Client: The target is S-adenosylmethionine decarboxylase proenzyme from Pseudomonadota: MMQGAYSPGTHVILDFWDAVGLADFSFIASAMRDAARACSATVLDIRLHQFGGEGGVTGVALLAESHISIHTWPEMGYAALDVFMCGACDAQKAIEPLTHAFKPARHNITILTRGDV

The starting nanobody is: QVQLQESGGGLVMTGGSLRLSCAVSGRTFILAAYAWFRQAPGKEREFVSGMETLDDSTYSADSVKDRFTISRDKTKNTVYLQMNSLKPEDTAVYYCAAQGYTGSYYRGDFSNMDYWGQGTQVTVSS

Predicted structure:
């Protein structure tokens, strides 16, 4: 294929350490929405669940182009995120806004091509 | 993915000033940090000054602290090194470098740069 062909998907795996805002439900939802917008992705729904009043948050942003997921451990300052995008979206464009929002002191980020033959 | 090109090097008198520029092109949004390094003949390349793209926090080697300032212009995708009160020991090839987000990253740690420019010569004469 010469034109219009993209790999089936790009999957960005993010580990954030000593991060902030990990128990703030509305902040996390806003960060996920901003990350999707940076990728020019269409948000269909955002579903988050918080464990206890100030506990960790788990959830997903459902996108027309795939998803963003998160799980936080505020007591450890750790967040696990993934951004999966297909089509014309560039999942790597989510990295900067997520990193800026959560301000980790260190991170590990892995980028995988999905669905390639 | 990313190219770096330095300019602004040259000959300058002791006590003078010089401003280096680093034009950054390509997928600049994948970059977590910028830094300047230098290498004098016969010596190892050494860290000069660095900055993080997250909040523009800056760091400098003790030998250039208070004399050199790293900065950037986001709209021009250009990183600068302002060098003041230059000394003969500042004579070196100066390299612009950048680190991507991929892999392990520690704030304030400029030991793992992914992208390098070709360098620009700075010569400080008496």
């Amino acid at each position: 294929m010469m034109q219009g062909a993209y790999s089936p998907g790009t999957h960005v795996i993010l580990d954030f350490w000593d991060a902030v805002g990990l128990a703030d439900f509305s902040f996390i939802a806003s960060a996920m929405r901003d990350a999707a917008r940076a990728c020019s992705a269409t948000v269909l729904d955002i579903r988050l669940h918080q464990f206890g009043g100030e506990g960790g948050v788990t959830g997903v942003a459902l996108l027309a182009e795939s998803h963003i997921s998160i799980h936080t451990w505020p007591e450890m300052g750790y967040a696990a995120l993934d951004v999966f995008m297909c089509g014309a979206c560039d999942a790597q464009k989510a990295i900067e806004p997520l990193t800026h929002a959560f301000k980790p002191a260190r991170h590990n980020i892995t980028i995988l091509t999905r669905g390639d033959v | 993915q990313v190219q770096l090109q330095e300019s602004g090097g040259g000959l300058v008198m002791t006590g003078g000033s010089l401003r280096l520029s680093c034009a950054v092109s390509g997928r600049t949004f994948i970059l977590a940090a910028y830094a300047w390094f230098r290498q004098a003949p016969g010596k190892e390349r050494e860290f000069v000054s660095g900055m993080e793209t997250l909040d523009d926090s800056t760091y400098s080697a003790d030998s250039v602290k208070d004399r050199f300032t790293i900065s950037r212009d986001k709209t021009k995708n250009t990183v600068y090194l302002q060098m003041n009160s230059l000394k003969p020991e500042d004579t070196a090839v100066y390299y612009c470098a950048a680190q991507g987000y991929t892999g392990s990253y520690y704030r304030g740690d400029f030991s793992n740069m992914d992208y390098w420019g070709q360098g620009t010569q700075v010569t400080v004469s008496s």

How does it sit?

Consultant: The structures and binding effects here are all computed, not measured. Numbering runs sequentially along each chain. The binder's CDR3 pairs backbone to backbone with the target strand at A105, H107 and I109, while its Y101 lies between strand and helix. CDR1 and CDR2 meet that helix, and binder R27 forms a salt bridge with target D90.

Client: Take I30L/L54H. I30 grazes target Q92, and L54 rests against target H100.

Consultant: Predicted binding is essentially unchanged, so neither edit is kept. L30 sits more snugly against Q92, and H54 adds target T99 and a backbone hydrogen bond to H100, without evident benefit.

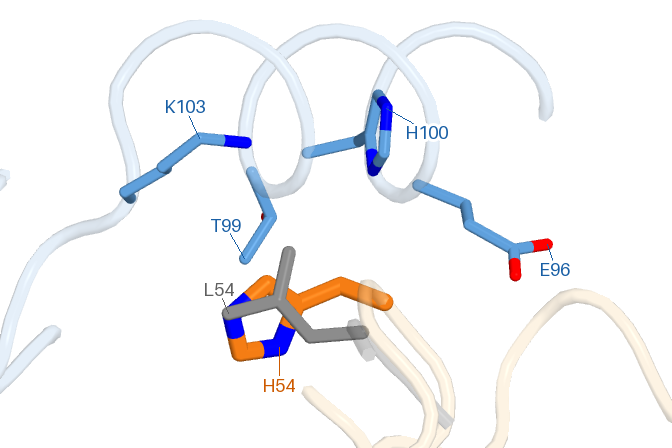
L54H near target T99 and H100, with the old side chain gray, the new one orange and target residues blue. Here and below, any dashes link polar atoms that lie close in one sampled model; the text goes by what most predictions agree on, which may be fewer bonds.

Client: And S104N? The serine hydrogen-bonds to target N108.

Consultant: It scores above the start and becomes the working design. Asparagine gives up a backbone hydrogen bond but keeps the other and nestles against N108, probably because the longer amide fits better.

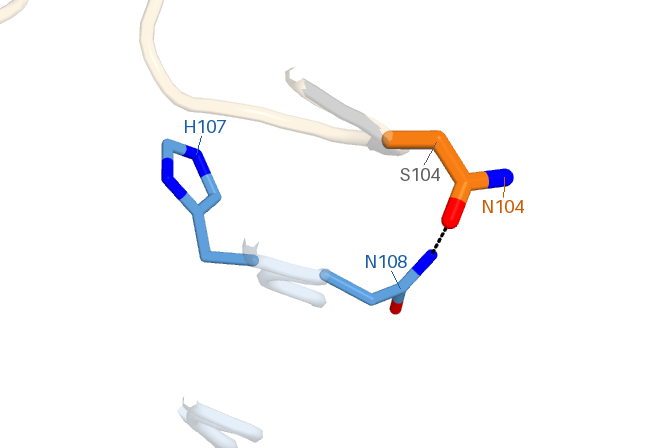
S104N beside target H107 and N108.

Client: What about F29Q? The ring lies against target Q92 and K93.

Consultant: Predicted binding is sharply reduced. Q29 finds no stable partner, and although binder T102 reaches target I111, other contacts disappear, including R27's salt bridge. The ring may steady CDR1 in this design.

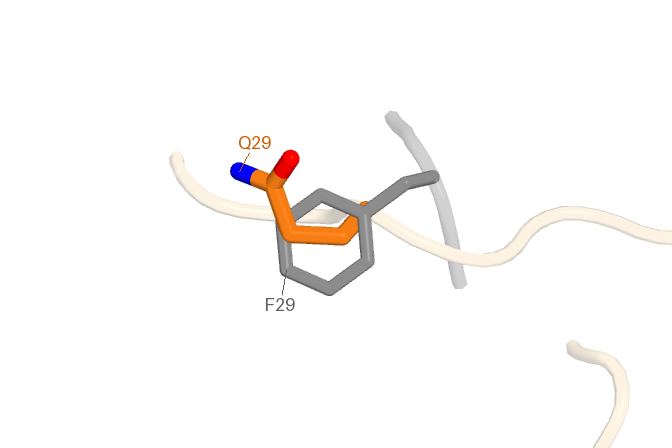
F29Q, with the old binder overlaid on the new pose and no target residue near enough to draw.

Client: Consider F29Y/Y34V/T53W/N104S. F29 meets target Q92 and K93, Y34 has no steady contact, T53's backbone bonds to target H100, and N104 holds target N108.

Consultant: This mutant scores far below the working design. Y29 adds a hydrogen bond to target D90, but W53 loses H100. Undoing S104N probably contributes, though the edits cannot be separated.

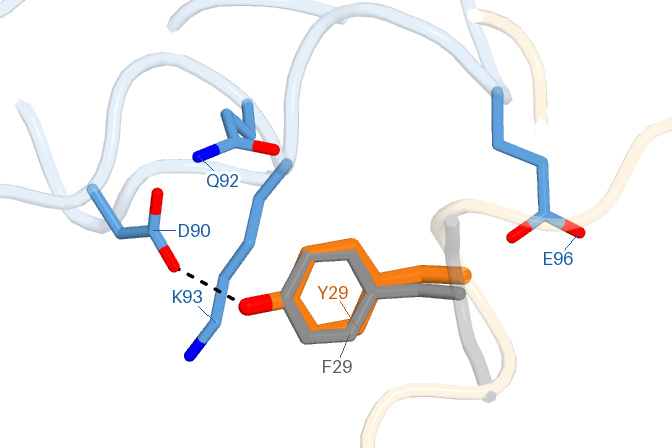
F29Y near target D90, Q92 and K93.

Client: And R27H/F29D/L54E/G103A? On the target, R27 pairs with D90, F29 meets Q92 and K93, L54 touches T99, H100 and K103, and G103 bonds to I109's backbone.

Consultant: It is a much poorer predicted binder. The model cannot place it reliably, so no new contacts can be read and no single edit blamed.

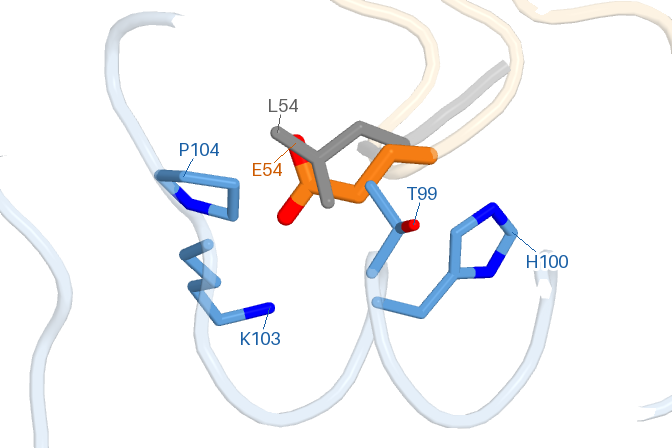
L54E overlaid on the earlier design's pose, near target T99, H100 and K103.

Client: How does F29S do, replacing the ring beside target Q92 and K93?

Consultant: It is expected to reduce affinity. Serine only brushes target E96, presumably too short to cover the same surface.

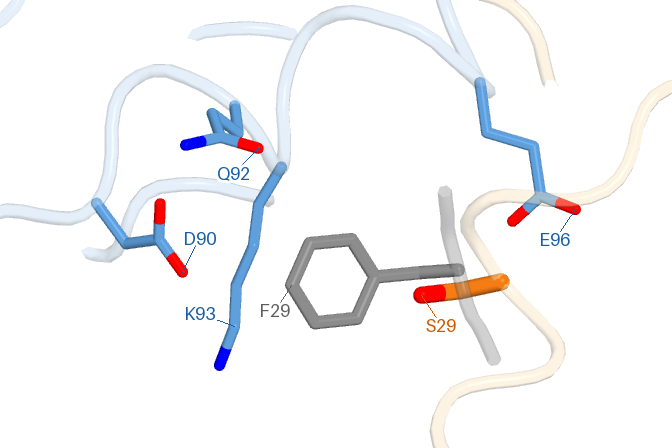
F29S near target Q92, K93 and E96.

Client: What of F29S/T53V/D56E/N104T? F29, T53 and N104 meet target Q92 and K93, H100, and N108 respectively; D56 has no steady partner.

Consultant: Predicted binding is greatly reduced, and the pose is too uncertain to interpret. F29S is unfavorable alone, but the others' shares are unknown.

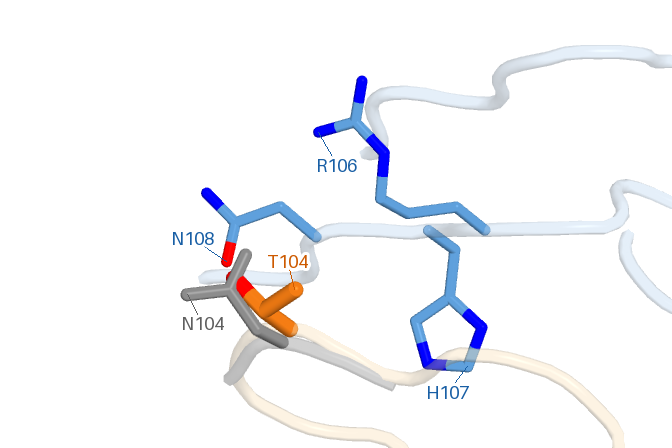
N104T near target R106, H107 and N108.

Client: Take I30L/Y106R. I30 skims target Q92, and Y106 leans on target R106.

Consultant: The pair is expected to enhance affinity, and both edits join the working design. L30 fits closer to Q92, while the new arginine lies against the target's despite their like charges. Arginines can stack their flat ends, which may help, but neither edit is isolated.

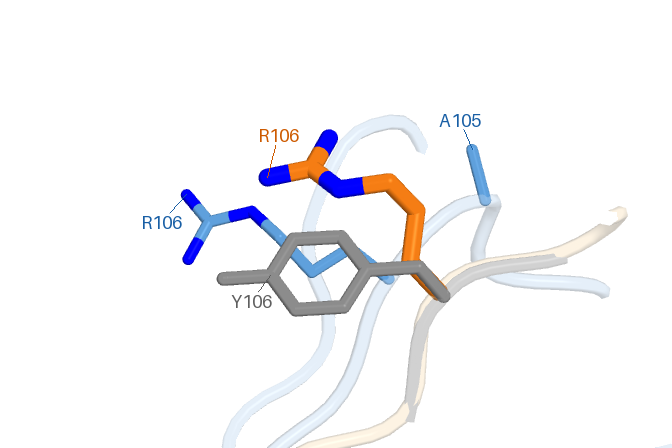
Y106R beside target A105 and R106.

Client: And F29Y/Y101H/N104D/Y105F? On the target, F29 meets Q92 and K93, N104 holds N108, and Y105 pairs with H107. Y101 touches I95, E96, T99, H107 and I109 and hydrogen-bonds to H100.

Consultant: This scores below the working design. Y29 bonds to target D90 and F105 preserves the pairing, but H101 retains only I95 and a backbone bond to H107, and D104 hardly reaches N108. Those losses may explain it.

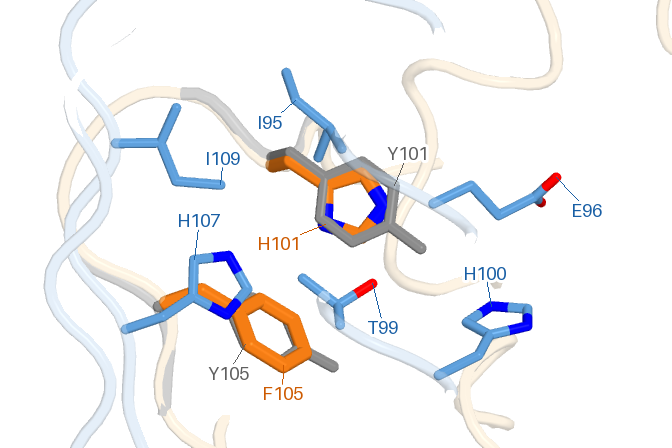
Y101H and Y105F near target I95, T99 and H107.

Client: How about R27L/L54M/Y101F/N104Y? R27 pairs with target D90, L54 touches target H100 and K103, Y101 spans helix and strand, and N104 bonds to target N108.

Consultant: It is a poorer predicted binder. M54 touches more of the target, but the salt bridge and the hydrogen bonds from 101 and 104 vanish. Extra nonpolar contact apparently fails to compensate.

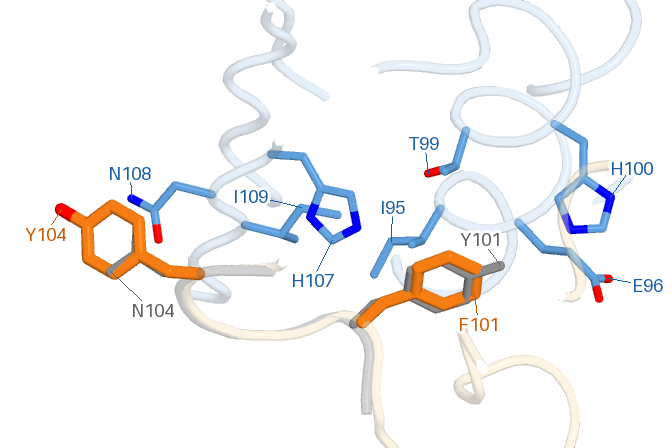
Y101F and N104Y near target I95, T99, N108 and I109.

Client: What about F29Y/L30I/N104S/R106Y? F29 and L30 share target Q92, N104 holds target N108, and binder R106 meets target R106.

Consultant: Predicted binding is much reduced. This is the starting design plus F29Y, so the earlier gains are surrendered, and Y29's hydrogen bond to target D90 does not recover them.

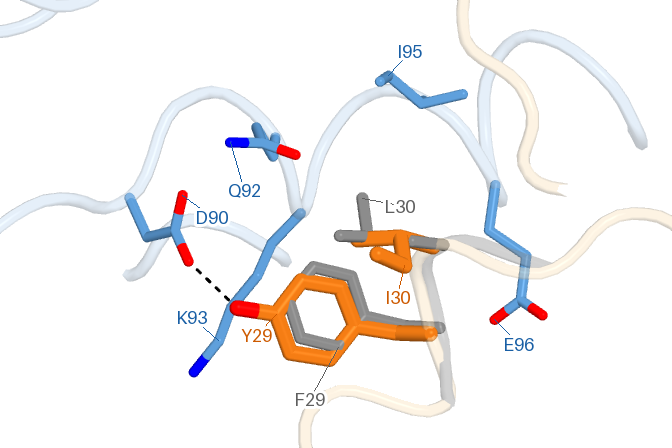
F29Y and L30I near target D90, Q92 and K93.

Client: And L54V, where leucine contacts target H100 and K103?

Consultant: It scores about level, so the working design stands. Valine keeps both contacts, suggesting that leucine's extra length is dispensable.

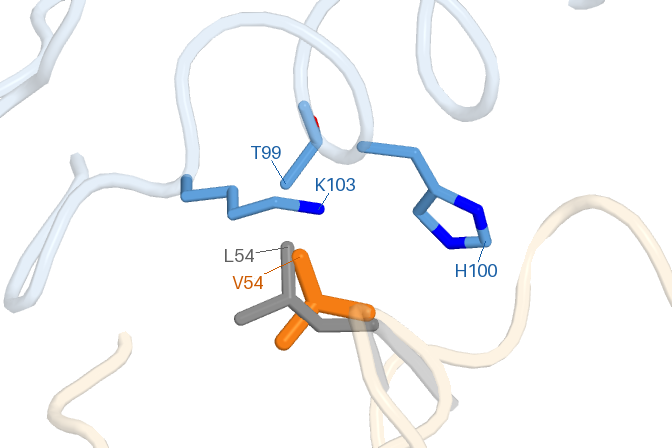
L54V beside target H100 and K103.

Client: What does A32V do? The alanine has no steady target contact.

Consultant: Predicted binding stays about the same, and the edit is set aside. Valine just grazes target H107, probably too lightly to matter.

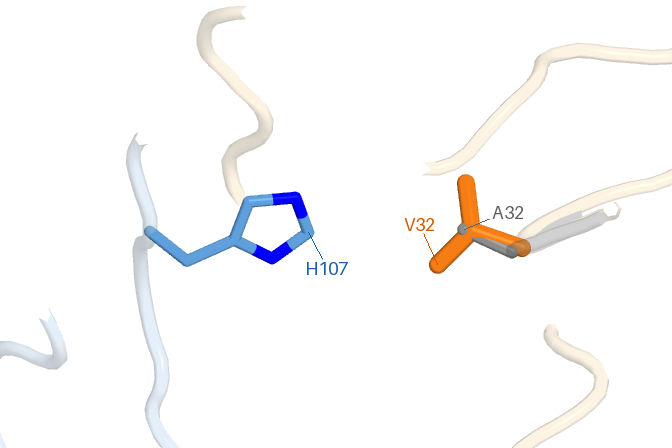
A32V near target H107.

Client: Consider F29S/L30I. Both old residues lie against target Q92, and F29 also against K93.

Consultant: The mutant is expected to reduce affinity. S29 only skims target E96 and I30 loosens from Q92, consistent with the earlier loss from F29S alone.

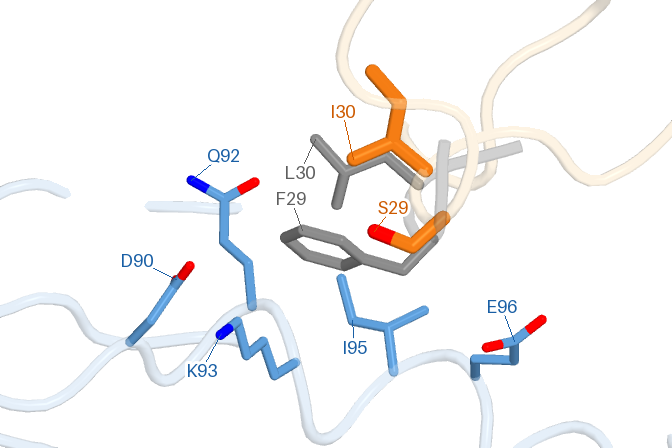
F29S and L30I near target Q92, K93 and E96.

Client: And Y101H/N104D? Y101 spans the target's helix and strand, and N104 bonds to target N108.

Consultant: It scores below the working design. H101 keeps target I95, T99 and H107, while D104 trades N108 for a salt bridge with target R106. That may be a poor exchange, though the histidine could also be responsible.

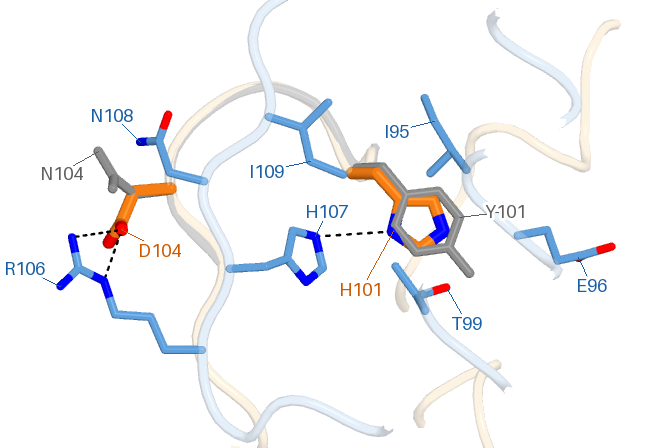
Y101H and N104D near target I95, R106, H107 and N108.

Client: Take F29D/L54V/G100T/Y101I. On the target, F29 meets Q92 and K93, L54 meets H100 and K103, and Y101 spans helix and strand. G100 has no steady contact.

Consultant: This is a better predicted binder, and all four edits enter the working design. The contacts do not explain it: D29 only brushes the helix, V54 keeps its partners, binder T100 has none, and I101 retains just target I95, T99 and the backbone bond to H107. Branched side chains at 100 and 101 might stiffen CDR3, but that is conjecture. The ring at 29 is evidently dispensable in this combination.

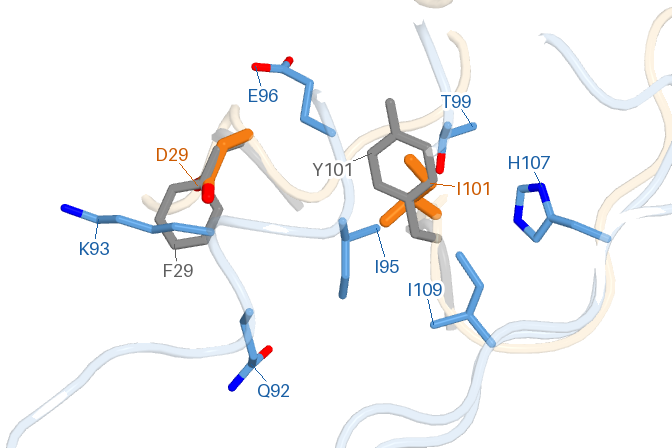
Y101I and F29D near target Q92, K93, I95 and T99.

Client: And D55Q? The aspartate has no steady target contact.

Consultant: Predicted binding is reduced. Q55 bonds to target T99's backbone and touches K103, but binder T53 loses its bond to H100 and V54 trades K103 for T99. Glutamine may displace its neighbors.

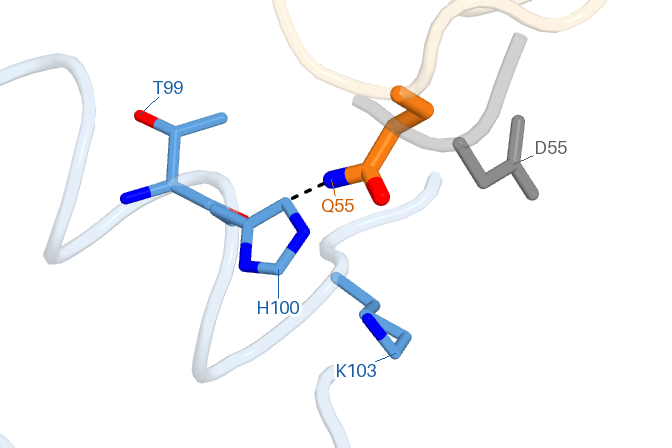
D55Q near target T99, H100 and K103.

Client: Which design is best overall?

Consultant: The one carrying F29D/I30L/L54V/G100T/Y101I/S104N/Y106R, which scores far above the start with a confidently modelled interface: QVQLQESGGGLVMTGGSLRLSCAVSGRTDLLAAYAWFRQAPGKEREFVSGMETVDDSTYSADSVKDRFTISRDKTKNTVYLQMNSLKPEDTAVYYCAAQTITGNYRRGDFSNMDYWGQGTQVTVSS

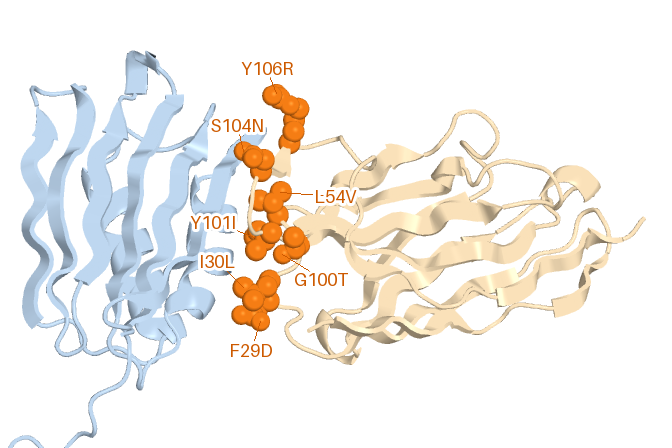
The final complex, with the target pale blue, the binder pale orange and side chains changed from the start as orange spheres.

Client: What does this target want from a binder?

Consultant: The predictions favor backbone pairing from binder G103, Y105 and R107 to the target strand, with an amide at 104 against target N108, the one gain isolated to a single edit. They favor a hydrophobic side chain at 101 against target I95 and T99, and leucine or valine at 54 by target H100 and K103. The best design also keeps R27's salt bridge with target D90 and T53's backbone bond to H100. Its L30 against target Q92 and arginine against target R106 are supported only as a pair.

The predictions disfavor glutamine at 55 and swapping F29 alone for serine or glutamine; aspartate there succeeds only alongside other edits. Every mutant replacing N104 also scores lower, though each carries other changes. Avoid giving up established contacts merely to gain a new hydrogen bond or salt bridge.